Tuning a minibinder against a Pseudomonas Hpt domain

The target is an Hpt domain-containing protein from Pseudomonas, possibly a single domain of it. Its binding site is mostly helical, with nonpolar side chains set among polar and charged ones.

Target sequence: MLAQISPAVFDIDHVQRLVGNDKTGLHALLRELRTSNFHDLQLLRRQDQDVEALGELAHRIKGAAQIVRAQEVVYRCERLERRCNDKTLAPVDLKMDVEALLQAMLHLDRQLASHALCSNHTE

Starting binder, 82 residues: SRERKRRAIETVLRLLRGVEKHFTRKRLPELSEAEIDAVVDDINAEILAILLDAPGISTLDQMAAFIVGYARRRLDELAAAA

Here is the predicted structure of the unmutated complex.
């Protein structure tokens, strides 16, 4: 793969190769990922989460993001996981990490949506 | 741990279920939706058993690649037997 000038939000070519150049398979995977991420976004927005629950959620989000190599989401999940394991931190200390992860996930979803819309125009 | 690996495998299988059903419809177009679900369930049970005992397949990326490849091969076998 030739190096890109700027990093993509996720690796569409990797995902396409994973499903064997099957465009319908690609869109099925992207659709499932959007559904899973939307659910996790709603959980991230809850204000009553404890630190343990937040760390477990970050771990799950990271797993899904790794499949499509959404590197910014992975990075934000890894950072949040590490801070959730730091027993010296209070929940207020994690607020910015949660917001950064939320924004990364929203950015990812916009890109996933743009690829899903392209498939709606092919027979 | 084995339980952590099992949960990881099940997560990837859930994300790929739509892909597997699409492959099944394409390869075995005479099947009803219920039959497609049964085929996918059977393939996924085989995948889980294999991956739990496959130490060289440990990352989610490796698991996803294995699952797609295995499902395609099994569907080819099922189509040839039909």
């Amino acid at each position: 793969m030739l190096a890109q000038i700027s990093p993509a939000v996720f690796d569409i070519d990797h995902v396409q190769r994973l499903v064997g150049n099957d465009k319908t398979g690609l869109h099925a995977l992207l659709r499932e990922l959007r559904t899973s991420n939307f659910h996790d976004l709603q959980l991230l927005r809850r204000q009553d989460q404890d630190v343990e629950a937040l760390g477990e959620l970050a771990h799950r989000i990271k797993g899904a993001a790794q499949i499509v190599r959404a590197q910014e989401v992975v990075y934000r999940c890894e950072r949040l996981e590490r801070r959730c394991n730091d027993k010296t931190l209070a929940p207020v200390d994690l607020k910015m990490d949660v917001e950064a992860l939320l924004q990364a996930m929203l950015h990812l979803d916009r890109q996933l949506a743009s690829h899903a819309l392209c498939s709606n125009h092919t027979e | 741990s084995r339980e952590r690996k099992r949960r990881a495998i099940e997560t990837v299988l859930r994300l790929l279920r739509g892909v597997e059903k699409h492959f099944t419809r394409k390869r075995l177009p005479e099947l009803s939706e219920a039959e497609i679900d049964a085929v996918v369930d059977d393939i996924n049970a085989e995948i889980l058993a294999i991956l739990l005992d496959a130490p060289g397949i440990s990352t989610l990326d490796q698991m996803a690649a294995f699952i797609v490849g295995y499902a395609r091969r099994r569907l080819d076998e099922l189509a040839a037997a039909a």

All structures and outcomes here are computed, with nothing measured. Each round mutates the reference, meaning the best design so far. Target residues are labelled as such, and all others are the binder's.

Q: Round 1 puts tyrosine in place of Arg4, which hydrogen-bonds to target His59, and aspartate in place of His22, which hydrogen-bonds to target Asp22. Would this help or hurt the interaction?

A: Hurt, by prediction, so the start remains the reference. Tyr4 touches target His59 without the bond. The new aspartate bonds to target Thr24 but sits near target Asp22. Charge repulsion is a plausible cause, though either mutation could be responsible.

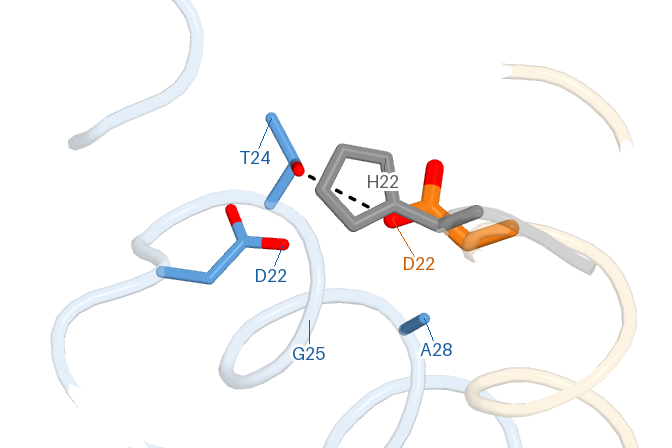
Aspartate in place of His22 near target Asp22 and Thr24, with the old side chain gray, the new orange and target residues blue. In every panel, a dashed line is a polar contact in that particular model; the description keeps to bonds found in a majority of the models.

Q: Round 2 puts histidine in place of Thr11, which has no steady contact, and glutamate in place of Asp61, which bonds to target His14 and Arg69. Will the binder engage more strongly?

A: Yes, more strongly in the model, and this becomes the reference. His11 rests against target Arg60, while Glu61 keeps the hydrogen bond and salt bridge and adds packing against target His14. Longer reach may help at either position.

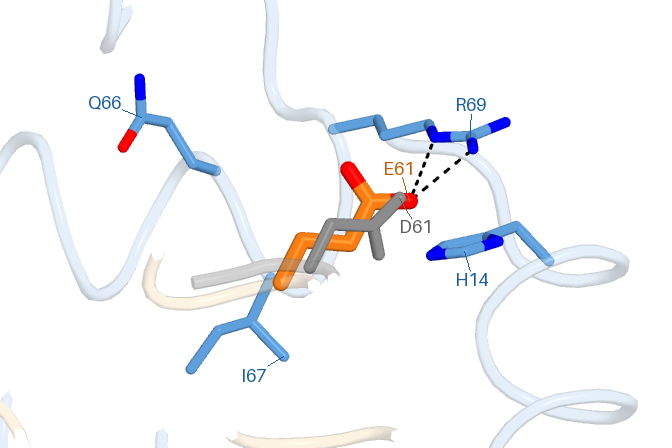
Glutamate in place of Asp61, near target His14 and Arg69.

Q: Round 3 puts arginine in place of Glu3, which has no lasting target contact. Does the variant gain or lose affinity?

A: Neither; predicted affinity is about unchanged, and the reference stays. Arg3 also finds no partner, which probably explains why reversing the charge matters little.

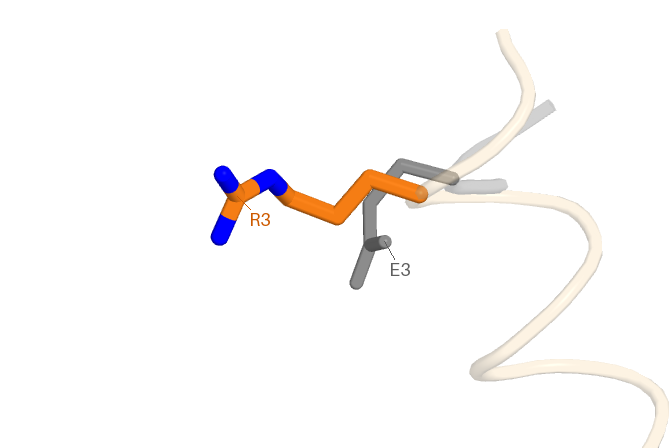
Arginine in place of Glu3, with no target residue close enough to draw.

Q: Round 4 puts methionine in place of Val12, which touches target Ile67, and tyrosine in place of Arg14, which lies near the similarly charged target Arg60. Would this help or hurt?

A: It is predicted to hurt, and neither is kept. Met12 still meets target Ile67 and Tyr14 grazes target Glu32. Salt bridges appear elsewhere, but packing against target Gly25 and Asp22 is reduced. One of the new side chains may shift the first helix.

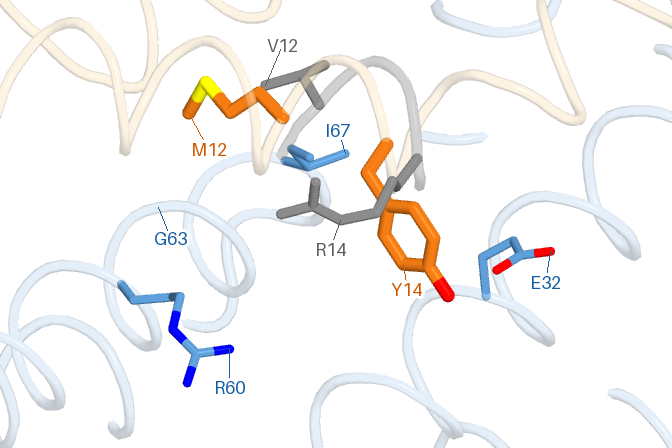
Methionine in place of Val12 and tyrosine in place of Arg14, near target Ile67, Glu32 and Arg60.

Q: Round 5 puts aspartate in place of Ala8, which lacks a steady contact, and tyrosine in place of Ala65, which just brushes target Leu18. Will the binder engage more strongly?

A: Yes, by prediction, and both enter the reference. Asp8 hydrogen-bonds to target His59. Tyr65 lies against target His14 and Leu18, taking over Glu61's hydrogen bond to that histidine. Both seem to reach surface that alanine leaves unused, so neither gets sole credit.

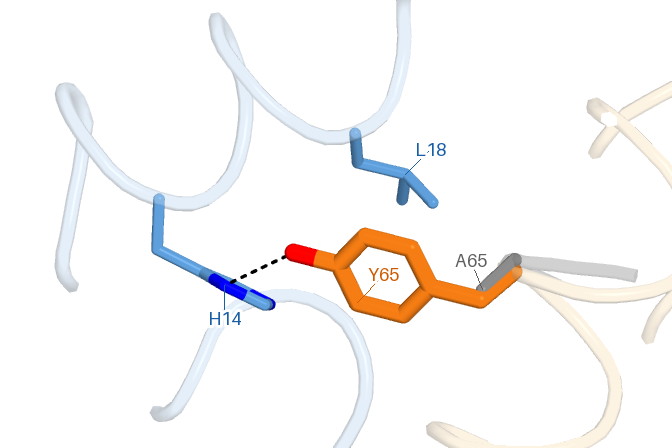
Tyrosine in place of Ala65, near target His14 and Leu18.

Q: Round 6 puts tyrosine in place of Val12, which sits against target Ile67. Does affinity rise or fall?

A: Predicted affinity falls, so valine stays. Tyr12 keeps that contact and bonds to the backbone of target Gly63, but binder Ala64 loses touch with target Ile67. The ring is probably too bulky here, despite its extra bond.

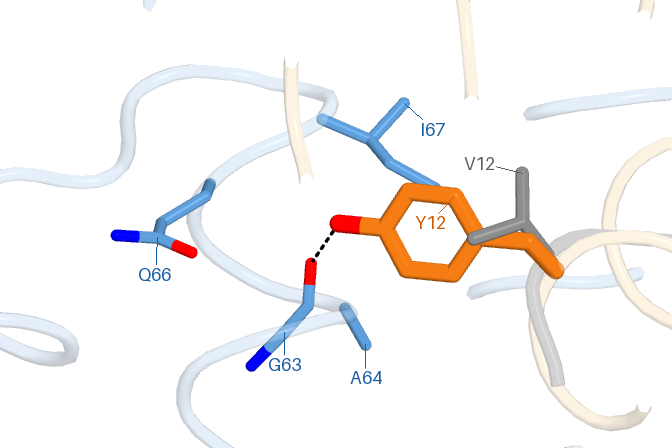
Tyrosine in place of Val12, near target Gly63 and Ile67.

Q: Round 7 puts lysine in place of Arg7, salt-bridged to target Glu56, and tryptophan in place of Phe23, which touches target Asp22. Would this help or hurt?

A: Neither, really, in the model, and the reference stands. Trp23 meets target Val19 and hydrogen-bonds to target Asp22, while positions 7 and 26 lose their salt bridges. Gains and losses may cancel.

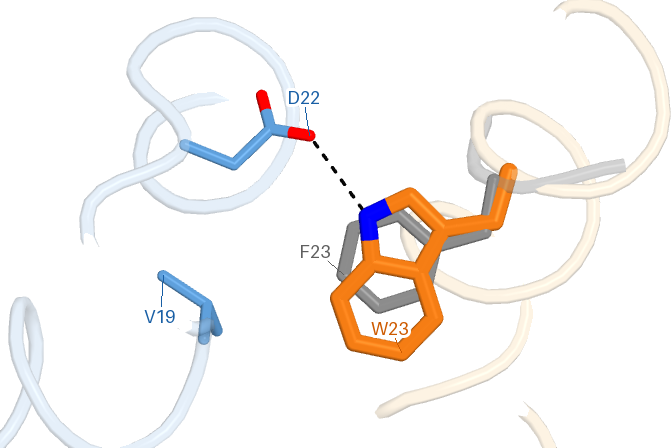
Tryptophan in place of Phe23, near target Val19 and Asp22.

Q: Round 8 puts glycine in place of Leu60, which rests on target Gly63 from the start of the binder's third helix. Will the binder engage more strongly?

A: Yes, stronger binding is predicted, and Gly60 joins the reference. Its backbone hydrogen-bonds to target Gln66, while its neighbours Thr59 and Glu61 settle against target Gln66 and Arg69, respectively. Removing the large side chain probably lets this end of the helix approach more closely.

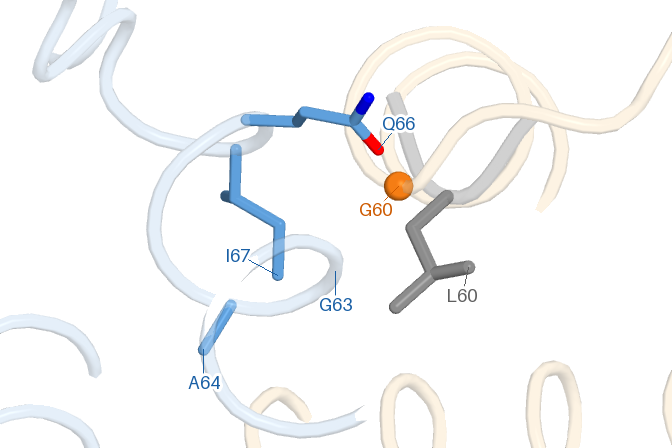
Glycine in place of Leu60, near target Gly63 and Gln66.

Q: Round 9 puts glutamate in place of Ala64, which nestles against target Leu18 and Ile67. Does the variant gain or lose affinity?

A: It loses a great deal of predicted affinity and is dropped. Glu64 bonds to target His14 and Arg69 but gives up target Ile67, and several contacts elsewhere disappear. Forcing a larger, charged group into a snug nonpolar spot probably costs more than the new bonds repay.

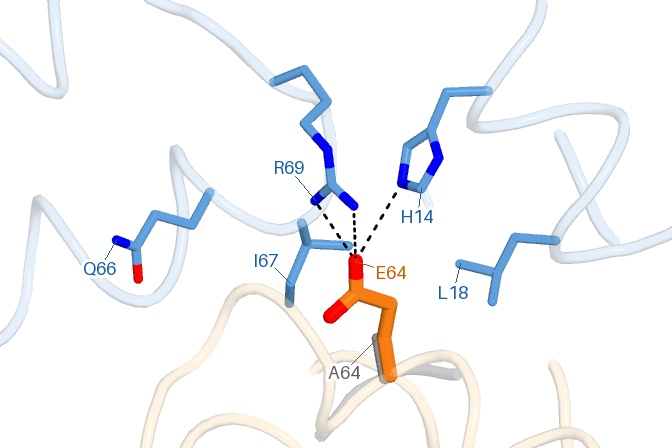
Glutamate in place of Ala64, near target His14, Leu18, Ile67 and Arg69.

Q: Round 10 puts glutamate in place of Arg4, now salt-bridged to target Glu56 and Glu81, and valine in place of Leu15, which touches target Glu32, Leu33, Ala64 and Ile67. Would this help or hurt?

A: Neither, by prediction, so the reference holds. Glu4 hydrogen-bonds to target His59 but lies near the negative target Glu81. Val15 retains only target Leu33 and Ile67. The contacts do not explain why these losses cost so little.

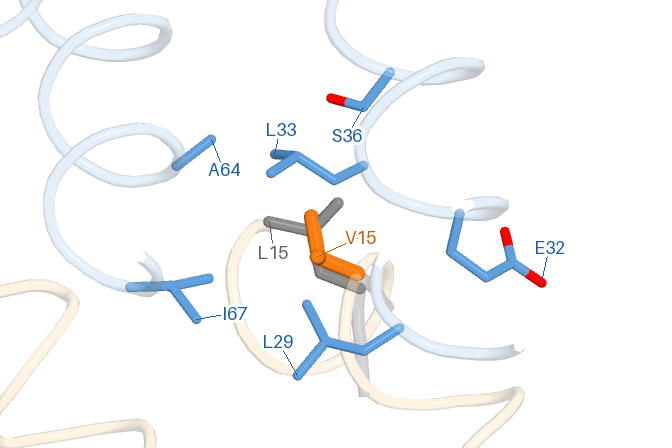
Valine in place of Leu15, near target Glu32, Leu33 and Ile67.

Q: Round 11 puts tyrosine in place of Gly18, which grazes target Ala28, and phenylalanine in place of Val68, which touches target Leu18. Will the binder engage more strongly?

A: No, about as strongly in the model, and neither is kept. Tyr18 reaches target Glu32 and Phe68 stays on target Leu18, but binder Leu15, Leu16 and Val19 each lose a contact. The added bulk seems merely to redistribute packing.

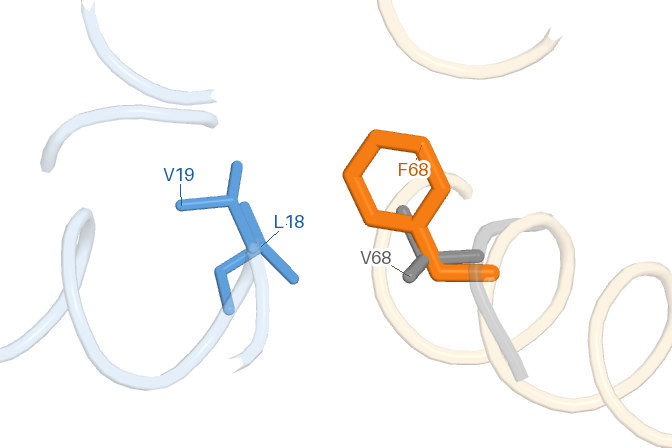
Phenylalanine in place of Val68, near target Leu18 and Val19.

Q: Round 12 puts alanine in place of both Gly60, bonded to target Gln66, and Tyr65, which contacts target His14 and Leu18. Is affinity gained or lost?

A: Neither; computed affinity is similar, and the reference stays. Ala60 preserves the backbone bond and touches target Gly63, so it is apparently small enough. Ala65 only brushes target Leu18, suggesting that the tyrosine's contacts are dispensable.

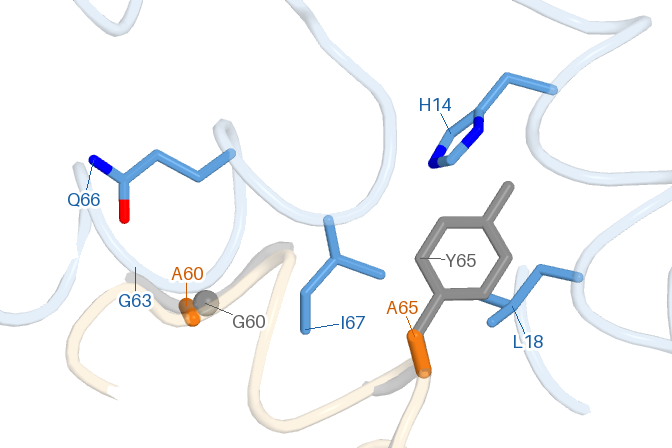
Alanine in place of Gly60 and Tyr65, near target Gly63, Gln66, His14 and Leu18.

Q: Round 13 tries only lysine in place of Arg7, which pairs with target Glu56. Would this help or hurt?

A: Neither, really, by prediction, and arginine stays. Lys7 makes no steady contact, and Arg4 also loses its bridge to target Glu56. These bridges probably contribute little, as is common where water competes for charged groups.

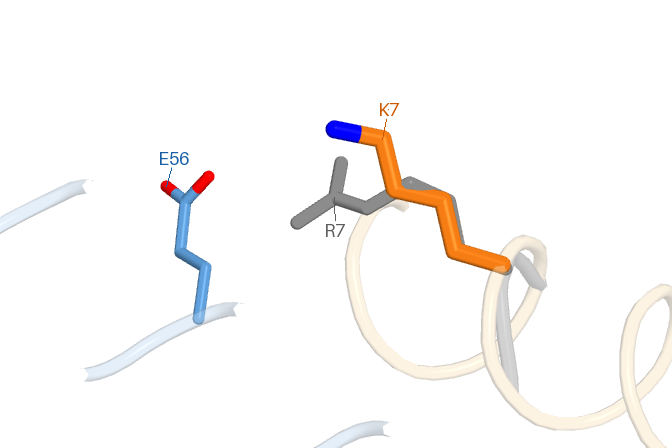
Lysine in place of Arg7, near target Glu56.

Q: Round 14 puts glutamate in place of Arg7, a partner of target Glu56, and asparagine in place of His11, which hydrogen-bonds to target Arg60. Will the binder engage more strongly?

A: No, similar binding is predicted, and the reference holds. Both bridges to target Glu56 vanish, and Asn11 touches target Arg60 without bonding. Arg14 no longer sits close to that positive charge, which may offset the losses.

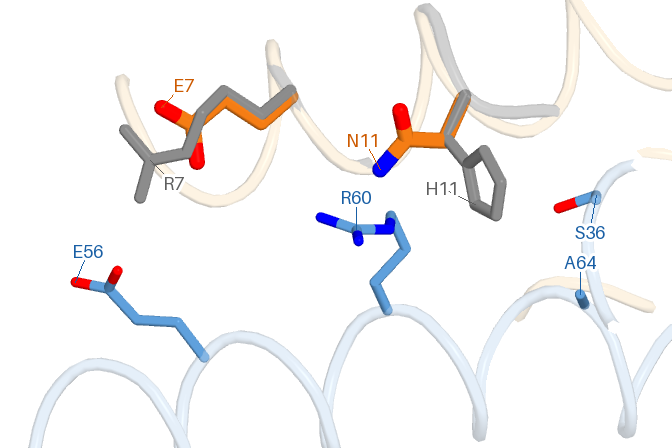
Glutamate in place of Arg7 and asparagine in place of His11, near target Glu56 and Arg60.

Q: Round 15 puts glutamate in place of Asp42, which has no steady contact, and asparagine in place of Thr59, a loop residue touching target Gln66. Does the variant gain or lose affinity?

A: Neither; modelled affinity hardly moves, and both are set aside. Glu42, on the second helix, remains unpartnered, and Asn59 still touches target Gln66. Both swaps seem too conservative to matter.

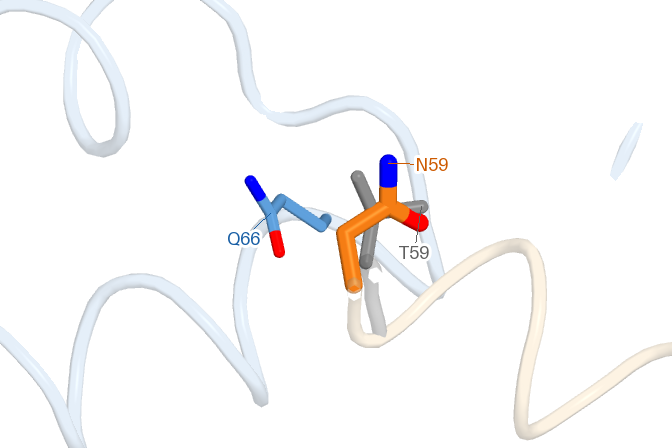
Asparagine in place of Thr59, near target Gln66.

Q: Round 16 puts asparagine in place of His11 and alanine in place of Tyr65, which hydrogen-bond to target Arg60 and His14, respectively. Would this help or hurt?

A: Neither, in the model, leaving the reference unchanged. Both bonds go, though Asn11 still leans on target Arg60 and Ala65 skims target Leu18. Neither bond appears essential.

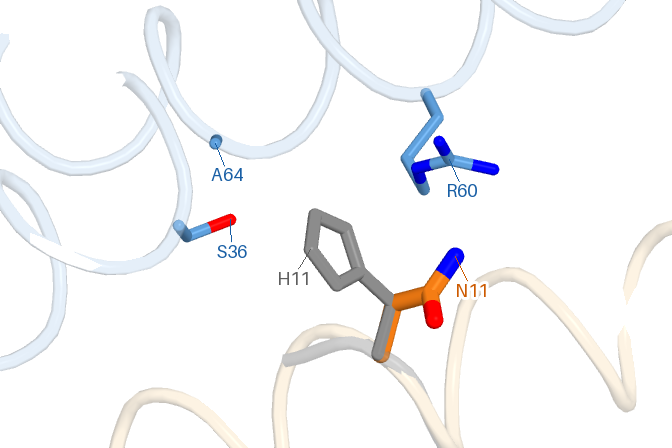
Asparagine in place of His11, near target Ser36, Arg60 and Ala64.

Q: Round 17 puts phenylalanine in place of His11, which contacts target Arg60, and glutamine in place of Tyr65, which contacts target His14 and Leu18. Will the binder engage more strongly?

A: No, about as strongly by prediction, so neither carries forward. Phe11 lies against target Arg60 and Ala64, and Gln65 against target Leu18. Both positions seem to tolerate varied chemistry.

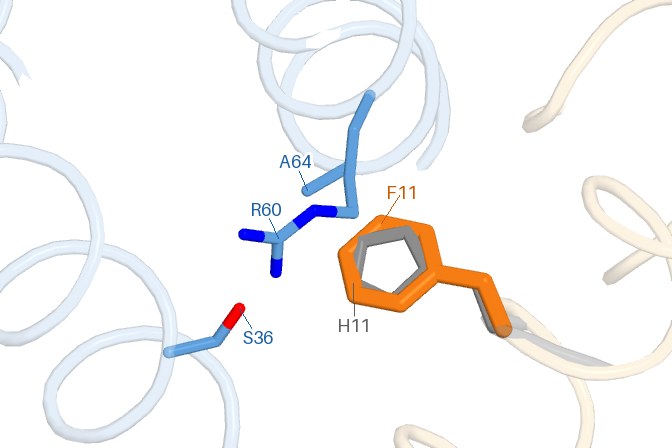
Phenylalanine in place of His11, near target Arg60 and Ala64.

Q: Round 18 puts aspartate in place of His11, bonded to target Arg60, and leucine in place of Val12, which touches target Ile67. Does the variant gain or lose affinity?

A: It loses predicted affinity and is dropped. Asp11 touches target Arg60 without a salt bridge, Leu12 stays on target Ile67, and binder Val19 and Thr59 each lose a contact. Crowding at position 12 would fit rounds 4 and 6, although aspartate may contribute.

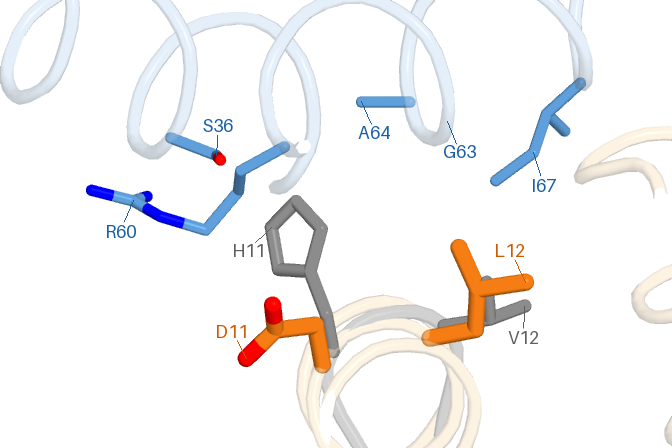
Aspartate in place of His11 and leucine in place of Val12, near target Arg60 and Ile67.

The best design comes from round 8 and carries Asp8, His11, Gly60, Glu61 and Tyr65. It ranks far above the start, with a confidently predicted interface.

Final binder: SRERKRRDIEHVLRLLRGVEKHFTRKRLPELSEAEIDAVVDDINAEILAILLDAPGISTGEQMAYFIVGYARRRLDELAAAA

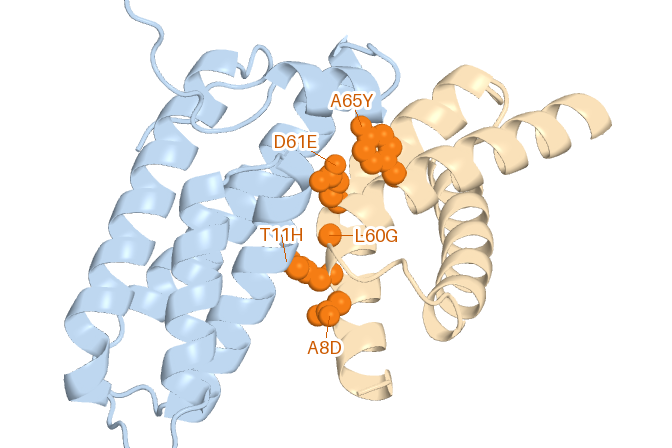
The final complex, with the target pale blue, the binder pale orange and side chains that differ from the start as orange spheres.

For this target, the predictions favor a nonpolar core on two binder helices. On the first, Val12, Leu15, Leu16 and Val19 cover the surface around target Leu29 and Ile67. On the third, Ala64 and Val68 cover target Leu18. The clearest preferences are for compact residues: valine at 12, alanine at 64, and glycine, or perhaps alanine, at 60, where the backbone can then reach target Gln66.

Around that core, the predictions favor Asp8 by target His59, Glu61 by target Arg69, and a side chain at 11 that reaches target Arg60, although each arrives paired with another mutation. Positions 7 and 65 appear permissive. The changes to avoid are extra bulk at 12, a large charged residue at 64 and, less certainly, an acid at 22 facing target Asp22.